Biochemist: The target is a bacterial SbsA Ig-like domain-containing protein, possibly just one domain of it, and the binder is a 93-residue minibinder.

Target sequence: MKTIYYAIFMLTVLNLTACIENDTQPPQVIQTTPKNGSTDVDPSLTKISVTFNESMKDGNWSWAYTTKNQFPEMTGQPTYSNNFTKNTLPVKLEANKTYEIWINSQTQTNFKDQAGNTAIPFKWVFKTK

Starting binder: MDELERLFLEFLEDEEVEGLSFLPGESSEEEALAKLREIYEEARRRYPEARIVRYEGRWYVYYRKGDLVVVYELFPVGGLYMIKRSIRPIRPQ

The two are predicted to dock like this:
């Protein structure tokens, strides 16, 4: 019954192909602290963070901006937690200030998953009280 | 001073900067400087006018890439020595 074996083999190959598709999806930001769009953030907050929908590759980070004075002062290096899904930046925030941060940009794309897919650029805006 | 040095000094004073990325920090300045020198040697292979300088107590690598100025800065932060890469469009004079 050689015909039956060919059909089984074709189904097995299709299943392997379907499993590969999941590795091509770019990671994306699903949560920020402070929340994106917040307007009443406590300026005494010493850390800000982003959470991705999957485990990321460490070793390089594109916490980016387009205007220097809209990016917070860093007080330490970015670090991952939660199985490489959450990246935290230690900061010093000013009162009554609007921040605009890009998690990746068109030119700075160092947030990547383990397969090398770059995270979808994410505009993150918040304002301190 | 020459054109590239002028562009670098303008970069240091300008509020408008496109993009920023960070390399992992080192526990000593000597280790971070070794990384910066590797960046410089790599940059020189594509951009022969690339420079490595110490300016106002900080180490930089800078070069022109078409209509952009690329600047690497070695800086202390949180008990580490990090390198940040910044990019700026060249402004019309």
């Amino acid at each position: 019954m050689k015909t039956i074996y060919y059909a089984i083999f074709m189904l097995t190959v299709l299943n392997l192909t379907a499993c590969i598709e999941n590795d091509t999806q770019p990671p994306q930001v699903i949560q920020t602290t402070p929340k994106n769009g917040s307007t009443d953030v406590d300026p005494s907050l010493t850390k800000i963070s982003v959470t991705f929908n999957e485990s990321m590759k460490d070793g390089n980070w594109s916490w980016a901006y387009t205007t220097k004075n809209q990016f917070p002062e860093m007080t330490g290096q970015p670090t991952y937690s939660n199985n490489f899904t959450k990246n935290t930046l230690p900061v010093k925030l000013e009162a009554n200030k609007t921040y605009e941060i890009w998690i990746n940009s068109q030119t700075q794309t160092n947030f990547k998953d383990q397969a090398g897919n770059t995270a979808i650029p994410f505009k993150w805006v918040f304002k301190t009280k | 001073m020459d054109e590239l040095e002028r562009l670098f000094l303008e970069f240091l004073e300008d509020e408008e900067v496109e993009g920023l990325s960070f390399l992992p920090g080192e526990s000593s300045e000597e280790e971070a400087l070794a990384k910066l020198r590797e960046i410089y040697e790599e940059a020189r292979r594509r951009y022969p006018e690339a420079r490595i300088v110490r300016y106002e107590g900080r180490w930089y690598v800078y070069y022109r890439k078409g209509d952009l100025v690329v600047v690497y800065e070695l800086f202390p932060v949180g008990g580490l020595y990090m390198i940040k890469r910044s990019i700026r469009p060249i402004r019309p004079q």

Where is the site?

Structural biologist: It covers the target's strand from N60 to Y65, a short helix holding K68 and N69, and loops around G59, M74 to P78 and T107 to N110. The binder's first strand pairs with that target strand. Every structure and outcome here is computed, not measured.

Biochemist: Which way is affinity predicted to shift with L20R+V77T in the binder?

Structural biologist: Sharply downward, with no reliable docking. Binder L20 rests against target Y65 and F71, and binder V77 against target M74, T75 and G76. Both nonpolar contacts receive polar replacements, so either could be responsible. The starting design remains the incumbent, our best so far.

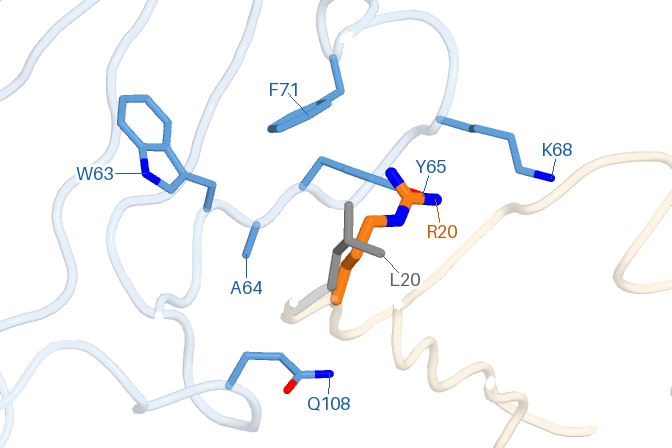
L20R, overlaid on the earlier pose near target Y65 and F71, with the old side chain gray, the new one orange and target residues blue. These views use one predicted model apiece and draw its polar contacts as dashes; the text follows the consensus of the predictions, so the two can differ.

Biochemist: After P24K, does predicted binding go down?

Structural biologist: No, it goes up. The loop residue still touches target G59 and W61, and adds a backbone hydrogen bond to G59. Proline lacks an amide hydrogen to donate, so the gain plausibly comes from the backbone rather than lysine's charge. P24K joins the incumbent.

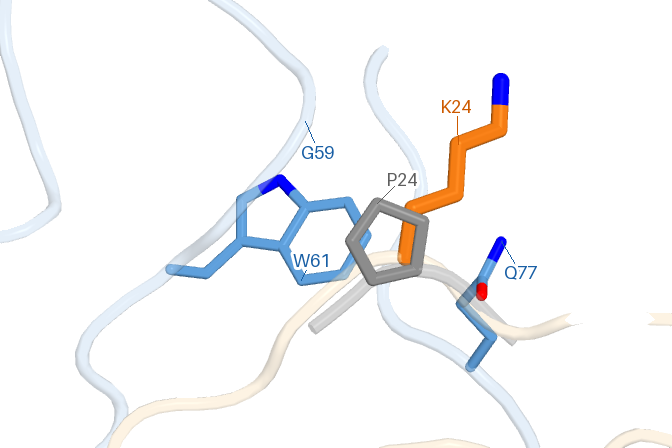
P24K beside target G59, W61 and Q77.

Biochemist: Would F11Y+R85K tighten or loosen the modelled grip?

Structural biologist: Neither, likely, so the incumbent stays. In the binder's first helix, Y11 only grazes target K68. On its fifth strand, K85 gives up arginine's hydrogen bonds to target Q108, suggesting they are dispensable.

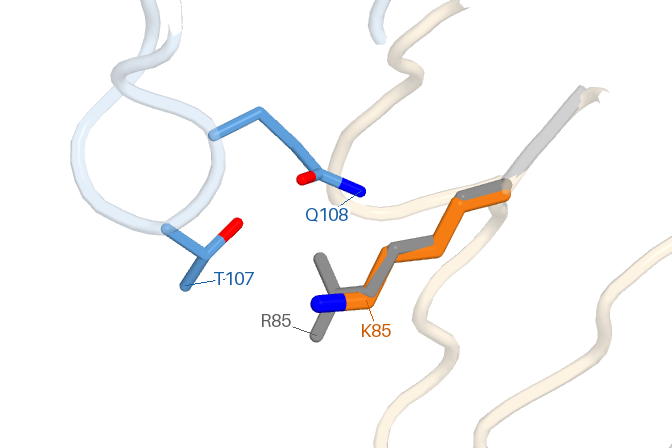
R85K near target T107 and Q108.

Biochemist: Is predicted binding worse or better with L20K+K84A?

Structural biologist: About the same, and neither is kept. Binder K20 loses target F71 but gains a backbone bond to W63 and still lies against Y65, perhaps using its hydrocarbon stem. Binder position 84 has no lasting target contact either way.

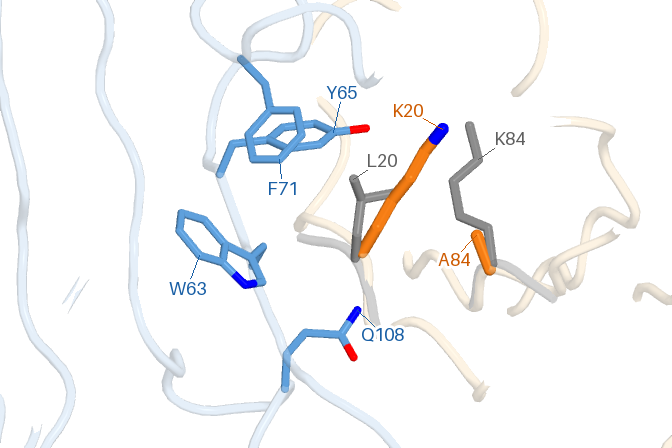
L20K+K84A, with target W63, Y65, F71 and Q108.

Biochemist: What affinity change is expected for E18N+F22N?

Structural biologist: A large decrease, with no dependable pose. In the incumbent's first strand, E18 hydrogen-bonds to target T107, while F22 pairs with the backbone of target W61 and nestles against W61 and M74. Asparagine cannot replace that aromatic surface, though E18N may also contribute.

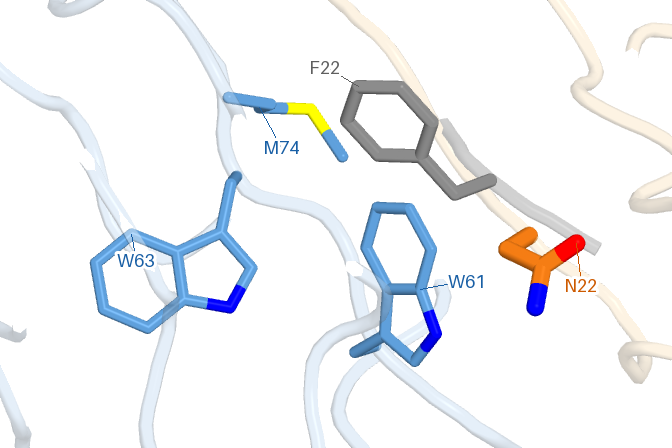
F22N by target W61, W63 and M74.

Biochemist: In which direction should G25Y+G78A move affinity?

Structural biologist: Downward, the prediction says. Binder G25 makes a backbone hydrogen bond to target Q77, which tyrosine trades for packing. Binder position 78 skims target T75 and G76 before and after. Either loop may need glycine's flexibility.

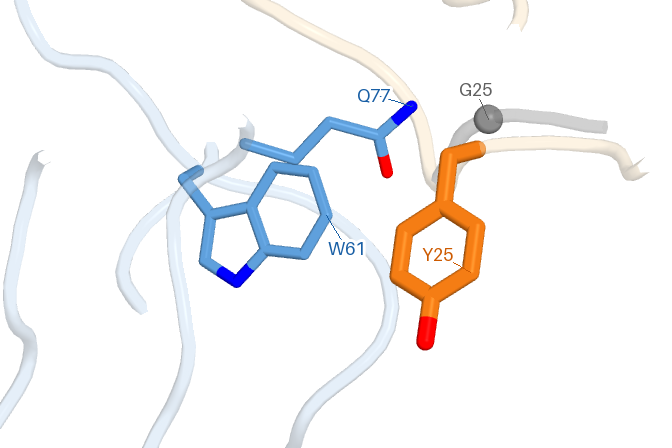
G25Y next to target W61 and Q77.

Biochemist: Does modelled binding fall after E15Q+V77S?

Structural biologist: Yes, steeply. Binder Q15 preserves the loop's backbone bond to target K68, but S77, on the fourth strand, hardly reaches target M74, T75 and G76. I suspect the loss of valine's nonpolar bulk, although the pair isn't separated.

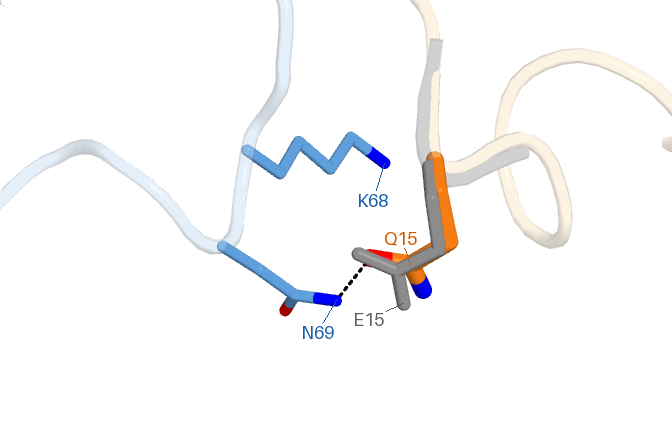
E15Q beside target K68 and N69.

Biochemist: Would M82H tighten or loosen the hold?

Structural biologist: It is predicted to loosen it greatly. From the binder's fifth strand, methionine reaches target W61, Q77 and P78, whereas histidine keeps only Q77. A rigid, polar ring probably fits this patch less well than a flexible, nonpolar chain.

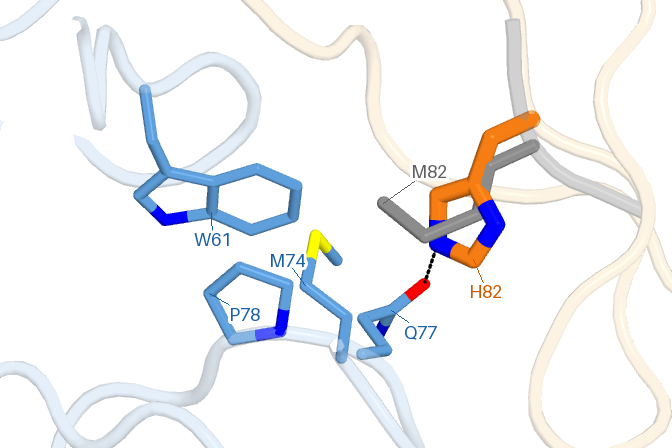
M82H among target W61, M74, Q77 and P78.

Biochemist: Is binding worse or better with L20K alone?

Structural biologist: Essentially unchanged in the prediction, so it isn't adopted. Lysine again keeps target Y65 and loses F71, while binder F22 shifts its packing from target W61 to W63 and F71, perhaps compensating. Positive charge appears tolerable at binder position 20.

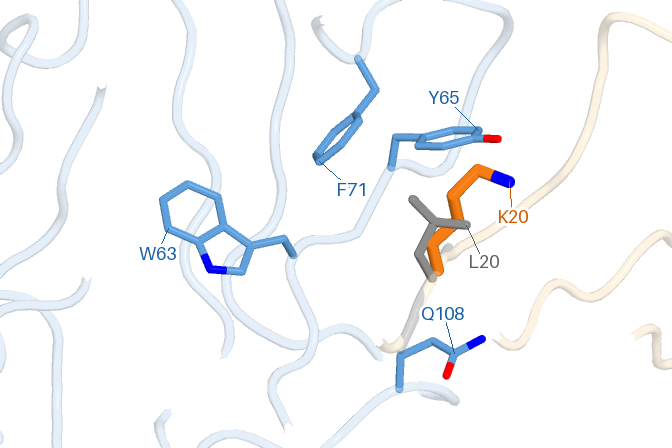
L20K near target W63, Y65 and F71.

Biochemist: What is the expected change for G19E+F22P?

Structural biologist: A large decrease, and no trustworthy complex emerges. Binder G19 and F22 pair with the backbones of target Y65 and W61, respectively. Proline removes an amide hydrogen and the aromatic ring, and glutamate may crowd the space glycine occupies. Either could disrupt the pairing.

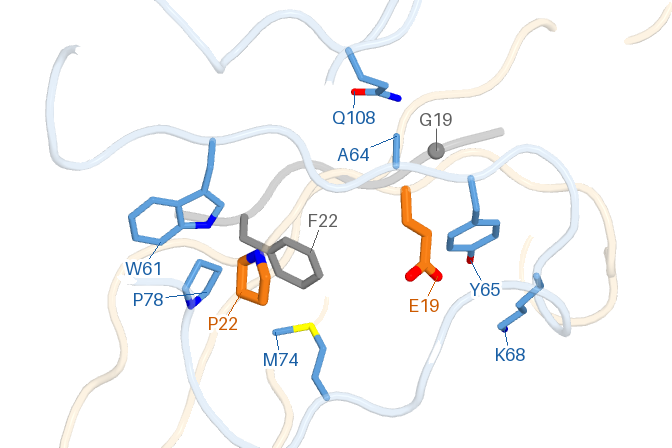
G19E+F22P facing target W61, A64, Y65 and M74.

Biochemist: Which way does predicted affinity go with D14Q+V77S?

Structural biologist: Far down, without a credible pose. Binder D14 only brushes target K68 in the incumbent, whereas V77 sits against the target's M74 to G76 loop. Every design replacing that valine has fared much worse, which implicates it, though always alongside another mutation.

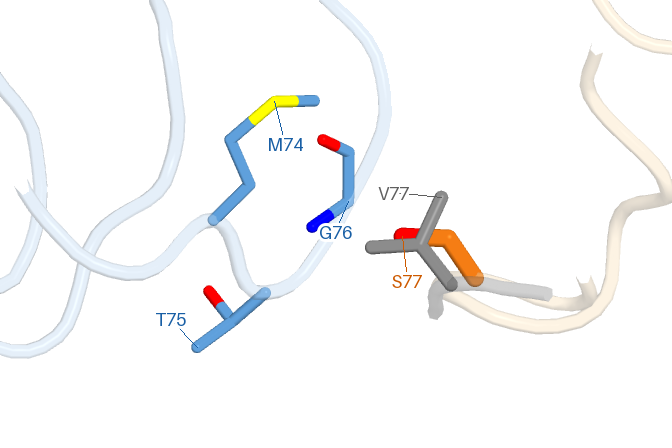
V77S by target M74, T75 and G76.

Biochemist: After L23V+M82F, does computed binding drop?

Structural biologist: Yes, it drops. Binder position 23 loses its packing on target N60, and F82, like histidine, retains target Q77 but not W61 or P78. Rings may fit poorly there, but L23V clouds the attribution.

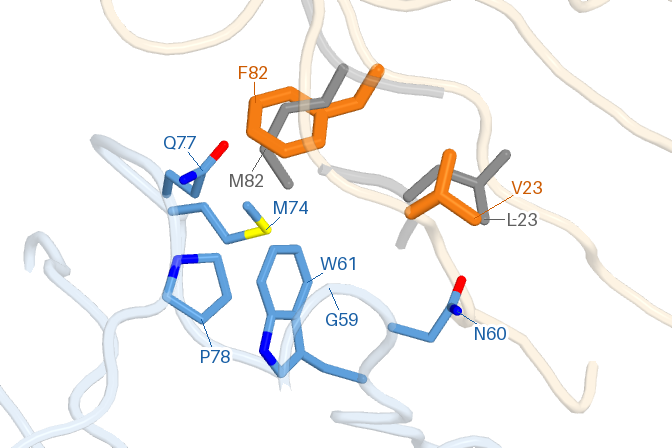
L23V+M82F, with target N60, W61, Q77 and P78.

Biochemist: Would R85E tighten or loosen the modelled grip?

Structural biologist: Neither, likely, and the incumbent stands. The hydrogen bonds from binder position 85 to target Q108 vanish and the charge reverses, so this position seems permissive.

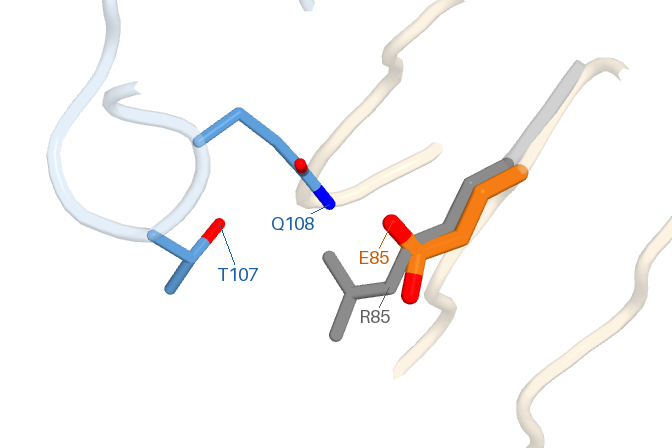
R85E near target T107 and Q108.

Biochemist: Is predicted binding worse or better with L23G+P89R?

Structural biologist: Better, and both enter the incumbent. Binder G23 gives up packing on target N60, and position 89 has no steady contact before or after. Elsewhere, binder F11 and D14 gain hydrogen bonds to target K68, and binder V17 pairs with target T66, while binder M82 loses target W61 and P78. The binder may settle differently, but local contacts don't explain the gain or assign the credit.

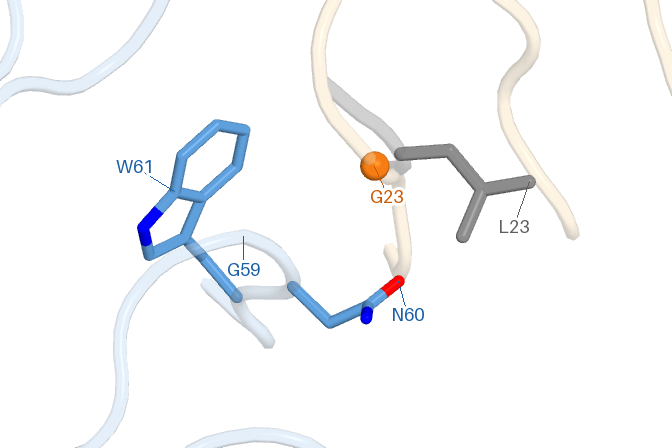
L23G beside target G59, N60 and W61.

Biochemist: What affinity change is expected from L20V?

Structural biologist: None to speak of, so leucine stays. Valine keeps target Y65 and loses F71, again suggesting that binder position 20 needn't reach F71.

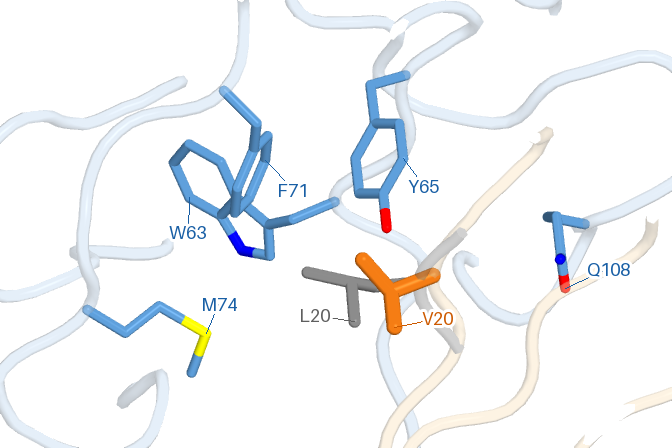
L20V near target W63, Y65 and F71.

Biochemist: Which way should F22Y+G78Q shift affinity?

Structural biologist: Far downward in the prediction. The incumbent's F22 touches target W61, W63, M74 and P78. Tyrosine keeps the backbone pairing but packs only on W61 and M74, while binder Q78 now presses on target T75. A hydroxyl may be unwelcome in that nonpolar pocket, or glutamine may distort the binder loop.

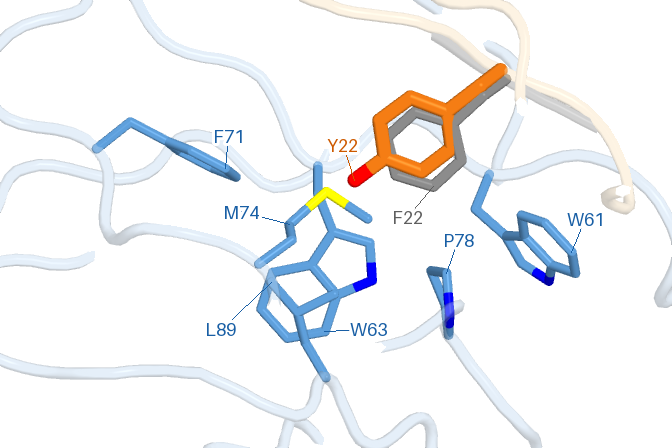
F22Y among target W61, W63, M74 and P78.

Biochemist: Does predicted binding go down after L20A+R46E?

Structural biologist: No, it rises greatly, and both are kept. Binder A20 holds target Y65, loses F71 and gains a backbone bond to W63, while binder S21 adds a hydrogen bond to target Q108. A small side chain may let the strands close up, though K20 makes that W63 bond in one design without benefit. R46E, in the binder's second helix, has no steady target contact but could act through charge or folding, so neither mutation gets sole credit.

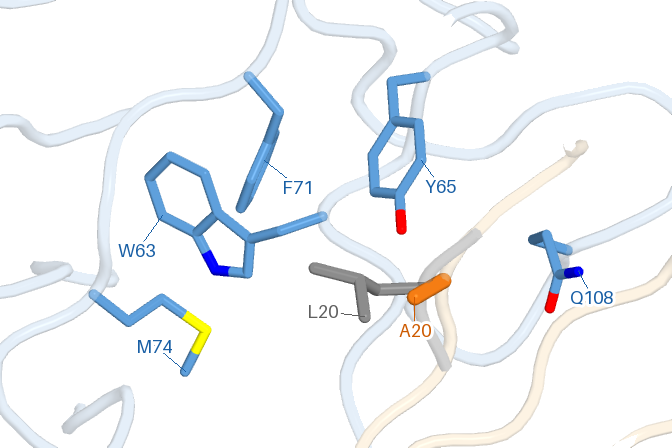
L20A beside target W63, Y65 and F71.

Biochemist: Which design is best overall?

Structural biologist: That last one, carrying L20A+L23G+P24K+R46E+P89R. Its predicted binding far surpasses the start's, with a confidently modelled interface.

Final binder: MDELERLFLEFLEDEEVEGASFGKGESSEEEALAKLREIYEEARREYPEARIVRYEGRWYVYYRKGDLVVVYELFPVGGLYMIKRSIRRIRPQ

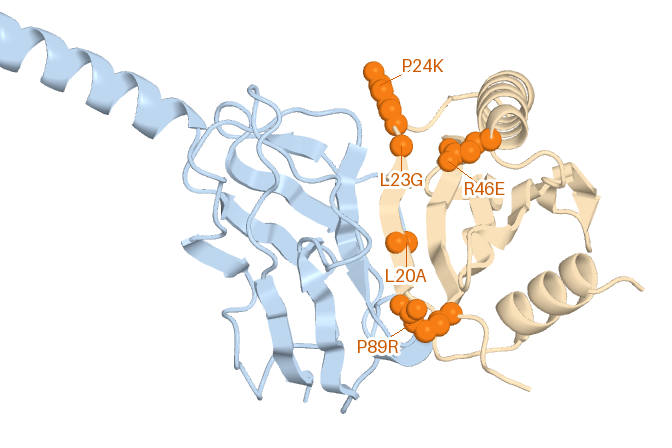
The final complex, with the target pale blue, the binder pale orange and the changed side chains as orange spheres.

Biochemist: So what does this target want from a binder?

Structural biologist: The predictions favor an edge strand, binder V17 through K24, whose backbone pairs with target T66, Y65, W63, W61 and G59. The binder's preceding loop holds target K68, and its E18 and S21 supply hydrogen bonds to target T107 and Q108. The best design has small residues at binder positions 19, 20 and 23, and a backbone hydrogen donor at 24.

They also favor keeping the binder's nonpolar F22 and V77 against target M74, and its flexible M82 by target Q77. Binder position 85 tolerates either charge. Avoid proline at 24 and histidine at 82. Polar replacements at 22 or 77, proline at 22, and loss of the glycines at 19, 25 or 78 also look unfavorable, though that evidence comes only from paired mutations.